# Fitting a minibinder to a HAD family hydrolase

A tryptophan on one of the target's helices is the landmark of this site, set among glutamines, scattered hydrophobic side chains and charges of both signs. The target is a HAD family hydrolase from Bacillota, and the binder is an 88-residue helical minibinder. All the structures and effects on binding described here came from prediction, and none was measured at the bench.

Target sequence: MNRSVQGIIFDMDNTLLQSHIDFKAMREEIYAFLRAHELIPPLPSIEEHTSSTLIQTAIDTNNMTQALLQELWTIPAKHEYIGMRGAKLEPGVQALLEELAGQLRLTIVTNNSQAAARLALEENGIWSYFDWVVGREQMQQMKPSPSGFLEVLSRFPGLPVSAWVSVGDAWIDGIASAAAGIPFIAYRGDSDLLHKKGVRPLANMTHIRELKTYIQLDGNAAE

Starting binder: MKYKRLSFRELKDKLREFLEELKNSGTESERAAAEKALEMLDDADDPEELLDAAYYNVFAGNFTDPDLIALIIFIIAQIFALIERERR

Here is the predicted structure of the unmutated complex.
């Protein structure tokens, strides 16, 4: 399927960069902090949770203070910084971005802190390709909420929603994208999990360069 | 995301305090990055210039100490909260 696309919203972890974030250790440290401050009830298992769902649950209590919230956020920021240093590009990302730059808007929406995202993108020499990068601090709510996607749309009001596609590996990307009205293209997604979560991607790519087969660039001078 | 509200001056002072400590007691790379970031901070007149100084420090500081990482990332998050507050 070819689409006339003027903007792309990428996820960062395991879509553009091979993430080394220890998500299990991060989730465990977050849970321990929340338990120590009685911000979440004891859970029989945290294996079914993400860091995002644990944090949101704690934010929704009446017991979260501003000081505790600030302290809570340092935990994922630390893990993300450590885990994203030395991260390498997913295969084909550099070449894809070189081909797309200047042709359409390239953007990122990531649940990582902005500092970790910028560090990783700069270390890999791809920061300059992006017209806008939305990190956790710039979102009202993390994915699967659409708020980060809506931030991108508001930044580029001259582009209708229909001019956008999103690319990510996880179900939270697909849910956020659908809620923003933006078609989702999976990259190395877990097809069974995507289906269980109600995510209907346009395609599930195994190599990022396949993205070109699903988009059609405007501005062809031969036309 | 909601963070405790700090003013531009409070954030500039917080970042300066962090950088001065690194200049005095950091590793070689931490001291060098802090010295340059302090020069940038001295000229900073708006929140985005604070952010530039902080990001330079993160990029050039090559931190391995988790406590330093947590503190500078916290400062950056507060600067973003200020930027977002002024944008709205």
């Amino acid at each position: 399927m070819n689409r006339s696309v003027q903007g792309i919203i990428f996820d960062m972890d395991n879509t553009l960069l091979q993430s080394h974030i220890d998500f299990k250790a991060m989730r465990e440290e977050i849970y321990a902090f929340l338990r120590a401050h009685e911000l979440i009830p004891p859970l029989p298992s945290i294996e079914e949770h993400t860091s995002s769902t644990l944090i949101q649950t704690a934010i929704d209590t009446n017991n979260m203070t501003q000081a505790l919230l600030q302290e809570l956020w340092t935990i994922p920021a630390k893990h993300e910084y450590i885990g994203m240093r030395g991260a390498k590009l997913e295969p084909g990302v550099q070449a894809l971005l070189e081909e797309l730059a200047g042709q359409l808007r390239l953007t990122i929406v990531t649940n990582n802190s902005q500092a970790a995202a910028r560090l990783a993108l700069e270390e890999n020499g791809i920061w300059s390709y992006f017209d806008w990068v939305v990190g956790r601090e710039q979102m009202q709510q993390m994915k699967p909420s659409p708020s980060g996607f809506l931030e991108v749309l508001s930044r580029f009001p001259g582009l209708p929603v229909s001019a956008w596609v999103s690319v990510g590996d996880a179900w939270i990307d697909g849910i956020a994208s659908a809620a923003a009205g933006i078609p989702f293209i999976a990259y190395r997604g877990d097809s069974d999990l995507l289906h269980k979560k109600g995510v209907r991607p346009l395609a599930n790519m195994t190599h990022i360069r396949e993205l070109k087969t699903y988009i059609q660039l405007d501005g062809n001078a031969a036309e | 995301m909601k963070y405790k509200r700090l003013s531009f001056r409070e954030l500039k002072d917080k970042l300066r305090e962090f950088l001065e400590e690194l200049k005095n007691s950091g590793t070689e790379s931490e001291r060098a990055a802090a010295e340059k970031a302090l020069e940038m901070l001295d000229d900073a007149d708006d929140p985005e210039e604070l952010l530039d100084a902080a990001y330079y420090n993160v990029f050039a500081g090559n931190f391995t100490d988790p406590d330093l990482i947590a503190l500078i990332i916290f400062i950056i998050a507060q600067i973003f909260a200020l930027i977002e507050r002024e944008r709205r």

A script chose the substitutions, applying each set to the working design, meaning the best one so far.

## 1. Y3F+K4E

In the binder's N-terminal loop, Tyr3 lay against target Trp73 and made a backbone hydrogen bond to target Gln66, while Lys4 rested on target Gln66 and Gln70. The design came out ahead in the prediction and became the working design. Phe3 only grazed Gln66, and Glu4 took over the backbone hydrogen bond. These contacts do not explain the gain.

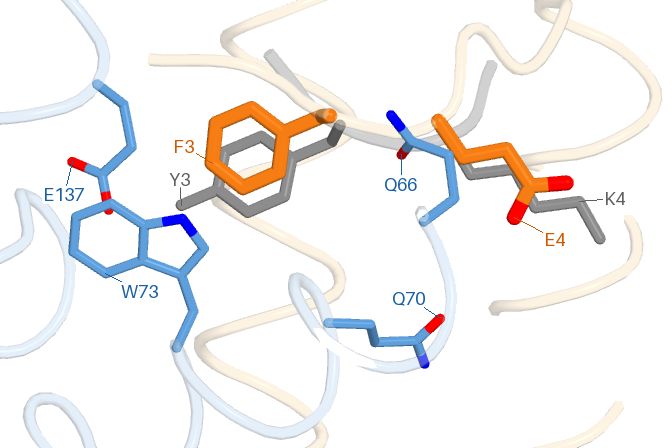
Y3F+K4E beside target Gln66, Gln70, Trp73 and Glu137, with old side chains gray, new ones orange and target residues blue. Dashes in these pictures mark polar contacts in a single prediction; some don't hold up in repeat predictions, and the text doesn't count them.

## 2. N62K+F80M

The binder's loop residue Asn62 brushed target Arg85, and Phe80 in helix 4 packed against target Gln114, Glu137 and Gln138. Predicted binding was weaker, so the pair was dropped. Lys62 stayed marginal, while Met80 met target Gln114, Ala115 and Arg118 in a shifted pose. Either that shift or a positive charge near Arg85 may have been responsible.

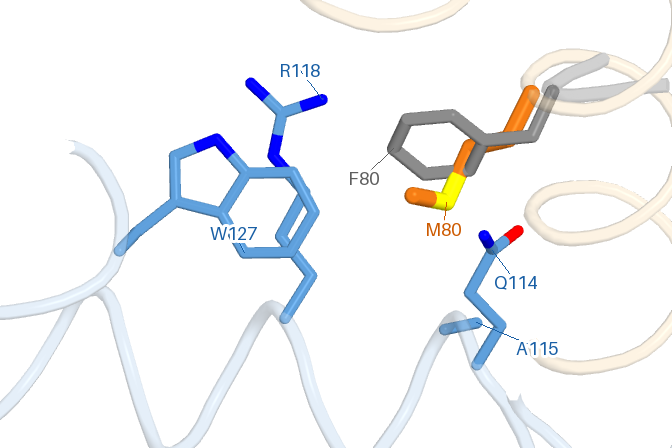
F80M with target Gln114, Ala115, Arg118 and Trp127, the old binder superimposed on the new pose.

## 3. E4R+F80G

Binder Glu4 held the backbone hydrogen bond to target Gln66, and Phe80 still covered target Gln114, Glu137 and Gln138. The calculation strongly disfavored this design, and it was discarded. No reliable pose emerged. Glycine may have destabilized helix 4, though its effect cannot be separated from the charge reversal.

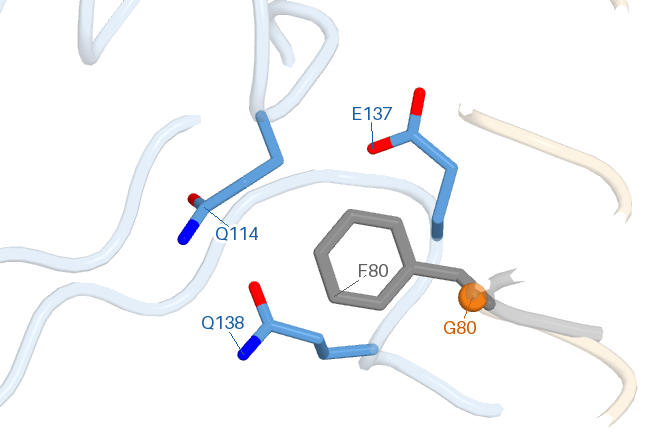
F80G laid onto the earlier pose, with target Gln114, Glu137 and Gln138.

## 4. E4Q+F59E+D67E+A77T

Glu4 touched target Gln66, and Phe59 in binder helix 3 lay across target Arg118, Leu119 and Glu122. In helix 4, Asp67 formed a salt bridge with target Lys78, and Ala77 sat against target Glu137. Predicted affinity fell sharply, leaving the working design unchanged. The model could not place the binder with confidence. An acid near target Glu122 and crowding at binder position 77 are plausible causes, but neither was isolated.

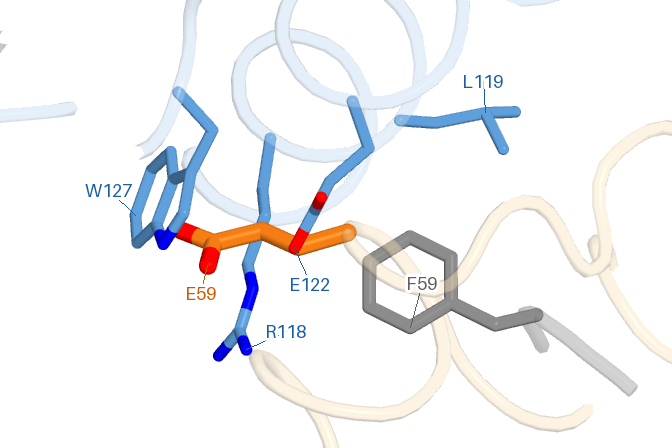
F59E laid onto the earlier pose, with target Arg118, Leu119, Glu122 and Trp127.

## 5. L6Y+A70G

Leu6 in the binder's N-terminal loop had no consistent partner, and Ala70 in helix 4 touched target Lys78. The calculation favored the pair, and both were carried forward. Tyr6 made a hydrogen bond to target Gln70, as did binder Lys14 in the shifted pose, while Gly70 skimmed target Thr74, Ala77 and Lys78. Tyrosine offers a hydroxyl that leucine lacks, and removing a methyl group may have let the helix settle differently. Either could have helped.

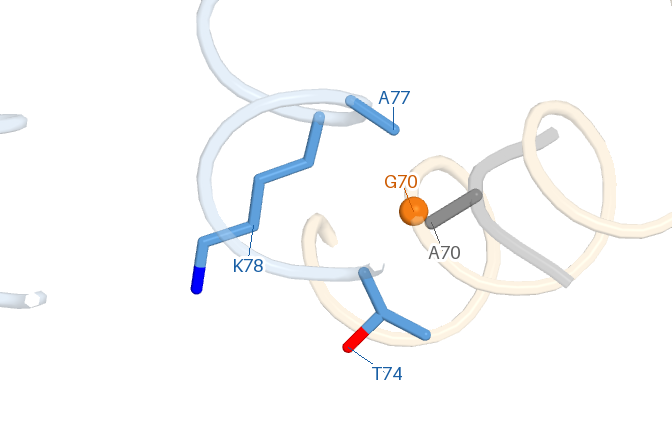
A70G opposite target Thr74, Ala77 and Lys78.

## 6. F74L+A77G

On binder helix 4, Phe74 spanned target Gln70, Trp73 and Thr74, and Ala77 met target Glu137. This design came out far behind in the prediction and was set aside. Leu74 reached only Trp73, Gly77 made little contact, and hydrogen bonds from binder Lys14 and Glu84 to target Gln70 and Gln114, respectively, disappeared. In this background, the smaller side chains apparently removed support that the rest of the interface could not replace.

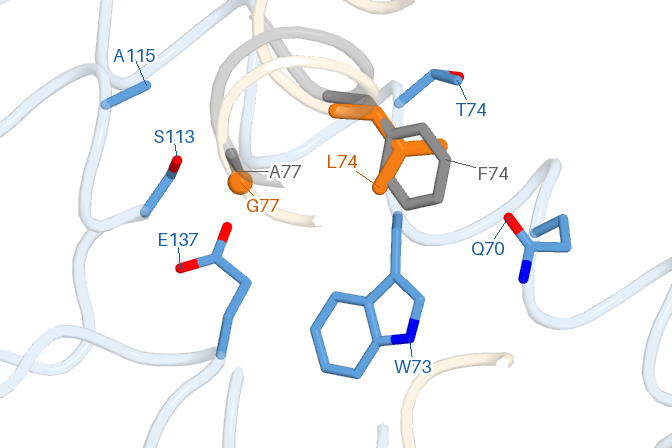
F74L+A77G with target Gln70, Trp73, Thr74, Ser113, Ala115 and Glu137.

## 7. F59R

Phe59 in binder helix 3 now leaned on target Leu119. Predicted binding was about the same with arginine, and the working design kept phenylalanine. Arg59 only brushed target Leu119 and Glu122, which suggests that close aromatic packing here was dispensable.

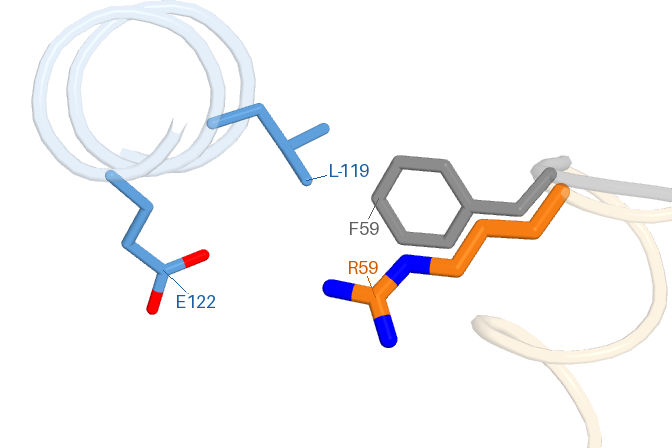
F59R beside target Leu119 and Glu122.

## 8. K14Q+F74S+A77Y+F80Y

Lys14 in binder helix 1 donated a hydrogen bond to target Gln70. Along helix 4, Phe74 covered target Gln70, Trp73 and Thr74, Ala77 touched target Glu137, and Phe80 lay on target Ala115 and Arg118. By the model, the result was much less likely to bind, and it was not kept. Without a trustworthy pose, the cause is uncertain. Stripping a ring from position 74 while forcing one into position 77 may have spoiled the shape of the helix face.

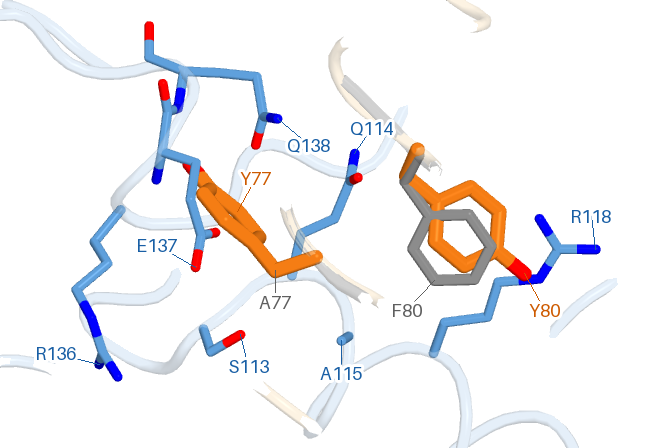
A77Y+F80Y laid onto the earlier pose, with target Ser113, Gln114, Ala115, Arg118, Arg136, Glu137 and Gln138.

## 9. P66A

Pro66, at the beginning of binder helix 4, packed against target Lys78. Predicted affinity fell steeply, so proline stayed. The alanine design had no well-defined placement on the target. Proline restricts the backbone and often suits a helix's first turn, so it may have positioned helix 4 as well as supplying contact surface.

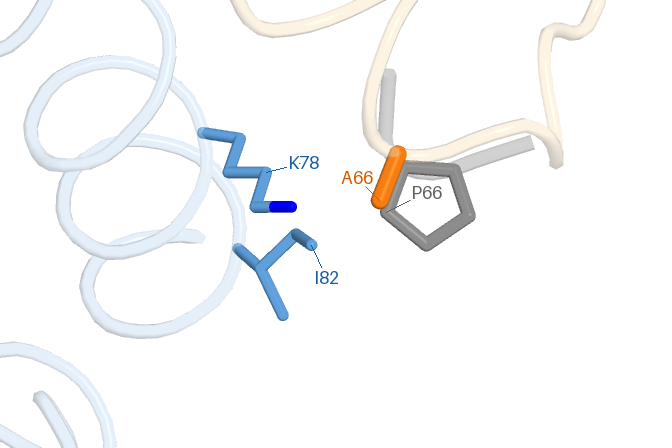
P66A near target Lys78 and Ile82.

## 10. L71T+E84F

In binder helix 4, Leu71 grazed target Thr74, while Glu84 hydrogen-bonded to target Gln114 and rested on target Trp132. The pair was heavily disfavored by the calculation and abandoned. No dependable complex was predicted. Phenylalanine cannot reproduce glutamate's polar interactions, and threonine is a poorer helix former than leucine, so either could have done the damage.

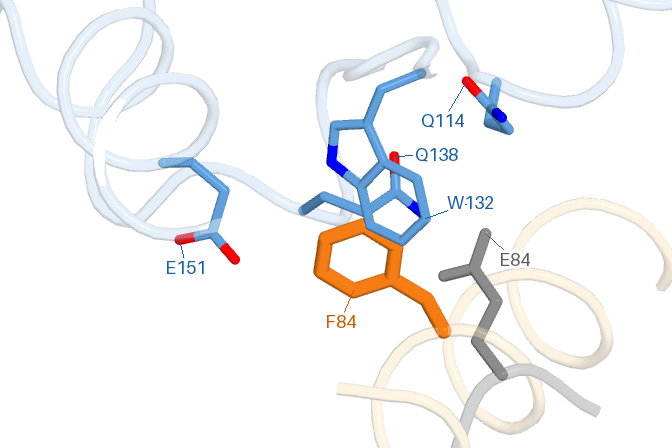
E84F with target Gln114, Trp132, Gln138 and Glu151.

## 11. M1G

The binder's first residue, Met1, nestled against target Trp73 and Met142, its backbone hydrogen-bonded to that of target Gln140. Predicted binding was far weaker with glycine, and methionine was retained. Gly1 lost those interactions and only skirted target Gln66 and Leu69. The methionine side chain had probably been anchoring the loop at the tryptophan.

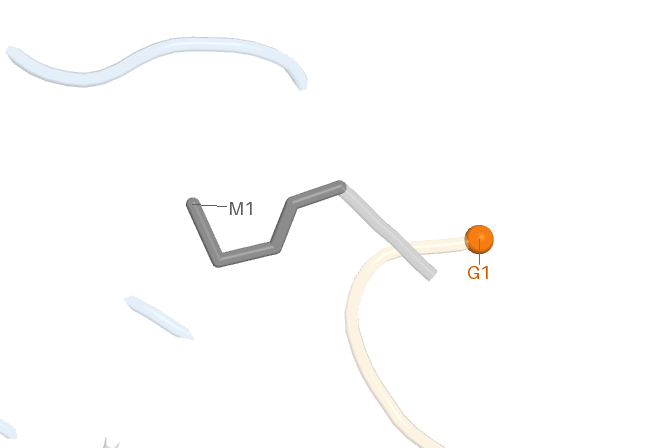
M1G with the old binder superimposed on the new pose and no target residue near enough to draw.

## 12. K2L+E4P+F59R+F80S

Binder Lys2 and Glu4 made only glancing contact with target Leu69 and Gln66, respectively. Phe59 rested on target Leu119, and Phe80 on target Ala115 and Arg118. Predicted affinity rose, and all four substitutions entered the working design.

Leu2 packed against target Ile59 and Trp73 and made a backbone hydrogen bond to the tryptophan, apparently replacing binder Met1, which lost its contacts. Pro4 settled on target Gln66 and Leu69. Arg59 formed a salt bridge with target Glu122 despite the nearby positive charge of target Arg118, and binder Glu84 gained one with target Arg155. Ser80 scarcely reached target Gln114, so a ring at that position was not essential here. A better-seated loop and new charge pairs could explain the gain, but no one substitution can take the credit.

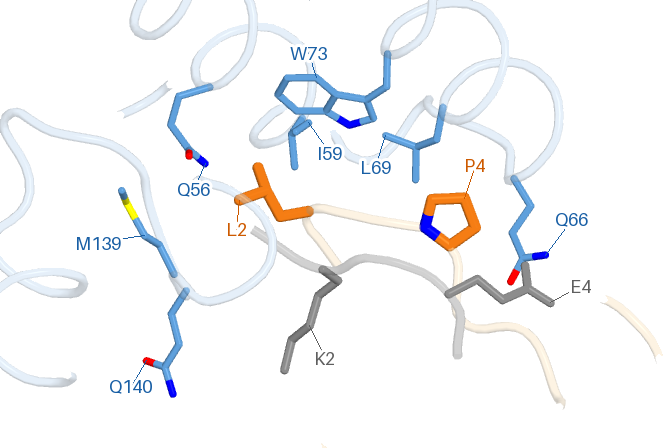
K2L+E4P among target Gln56, Ile59, Gln66, Leu69, Trp73, Met139 and Gln140.

## 13. L51E

Leu51 in binder helix 3 lay just within reach of target Arg118. With glutamate, the binder was more likely to bind, by the model, and this became the working design. Glu51 formed a salt bridge with Arg118 while the other contacts held steady. Giving that arginine an oppositely charged partner is the likely reason.

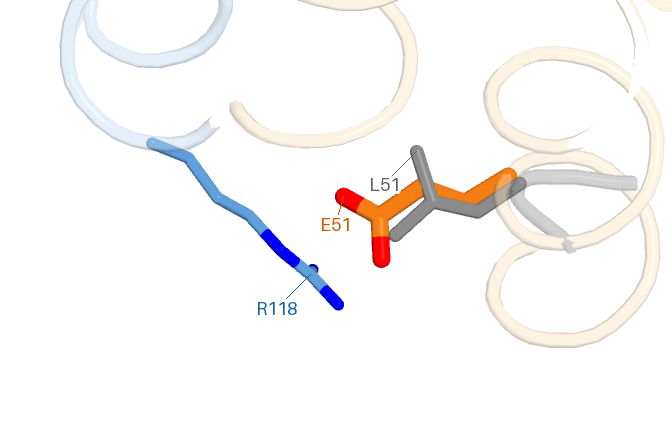
L51E facing target Arg118.

## 14. F74L+A77G

The substitutions of design 6 recurred, with binder Phe74 again on target Gln70, Trp73 and Thr74, and binder Ala77 on target Glu137. The prediction was essentially level with the working design, and the pair was not adopted. Leu74 kept both Gln70 and Trp73, while Gly77 made little contact. Binder Lys14 again lost its hydrogen bond, but binder Gln78 and Ser80 gained bonds to target Gln70 and Gln114, respectively. These, with the remodelled loop and added salt bridges, may have cushioned a previously costly change.

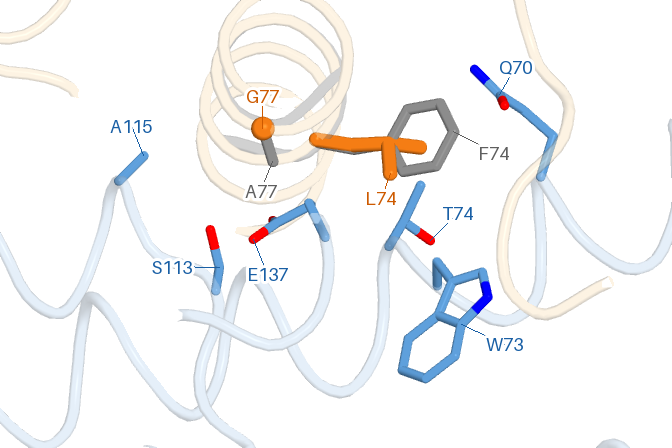
F74L+A77G alongside target Gln70, Trp73, Thr74, Ser113, Ala115 and Glu137.

## 15. T27S

Thr27 sat in a binder loop with no lasting contact to the target. Predicted affinity hardly moved, and threonine stayed. Ser27 found no partner either, consistent with a conservative change outside the interface.

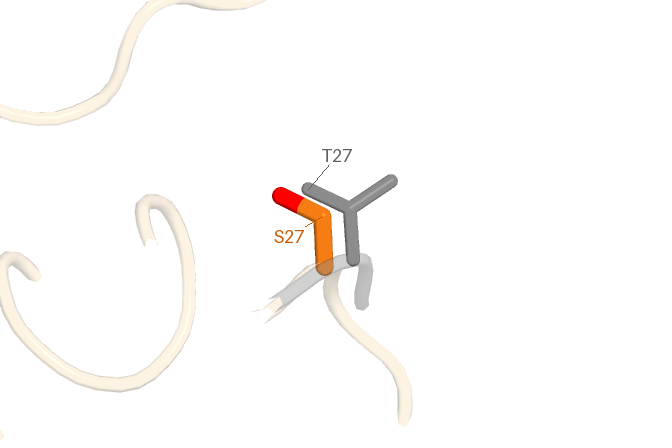
T27S, with no target residue close enough to draw.

## The final design

Design 13 was the best overall, coming out far ahead of the starting binder in the prediction, with a confidently modelled interface. Relative to the start, it carried K2L+Y3F+K4P+L6Y+L51E+F59R+A70G+F80S.

Final binder: MLFPRYSFRELKDKLREFLEELKNSGTESERAAAEKALEMLDDADDPEELEDAAYYNVRAGNFTDPDLIGLIIFIIAQISALIERERR

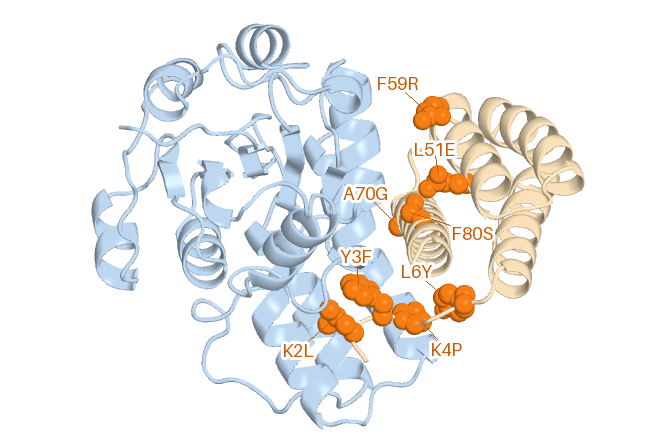
The final complex, with the target pale blue, the binder pale orange and side chains that differ from the start as orange spheres.

## What this target wants

The predictions favored hydrophobic side chains around target Trp73, supplied in the end by binder Leu2, Phe3 and Phe74, with Pro4 packed nearby. The neighboring glutamines took hydrogen bonds, target Gln66 from the backbone of binder Arg5 and target Gln70 from binder Tyr6 and Lys14.

Along the binder's helices, the favored surface was largely nonpolar. Tyr55, Val58 and Ile76 covered the patch around target Ala115 and Leu119, and Ile69 and Ile73 met target Tyr81. Charged target residues were best matched with opposite charges. The cleanest evidence was binder Glu51 against target Arg118, while binder Arg59, Glu84 and Arg88 paired with target Glu122, Arg155 and Glu151, respectively.

The calculations argued against removing the binder's N-terminal hydrophobic anchor without a replacement, and against exchanging Pro66 for alanine. An acid at binder position 59, a larger residue at 77 and phenylalanine at 84 also deserve caution, although each appeared only alongside other substitutions. Shrinking positions 74 and 77 together was tolerated only after the interface had changed elsewhere, and even then brought no predicted gain.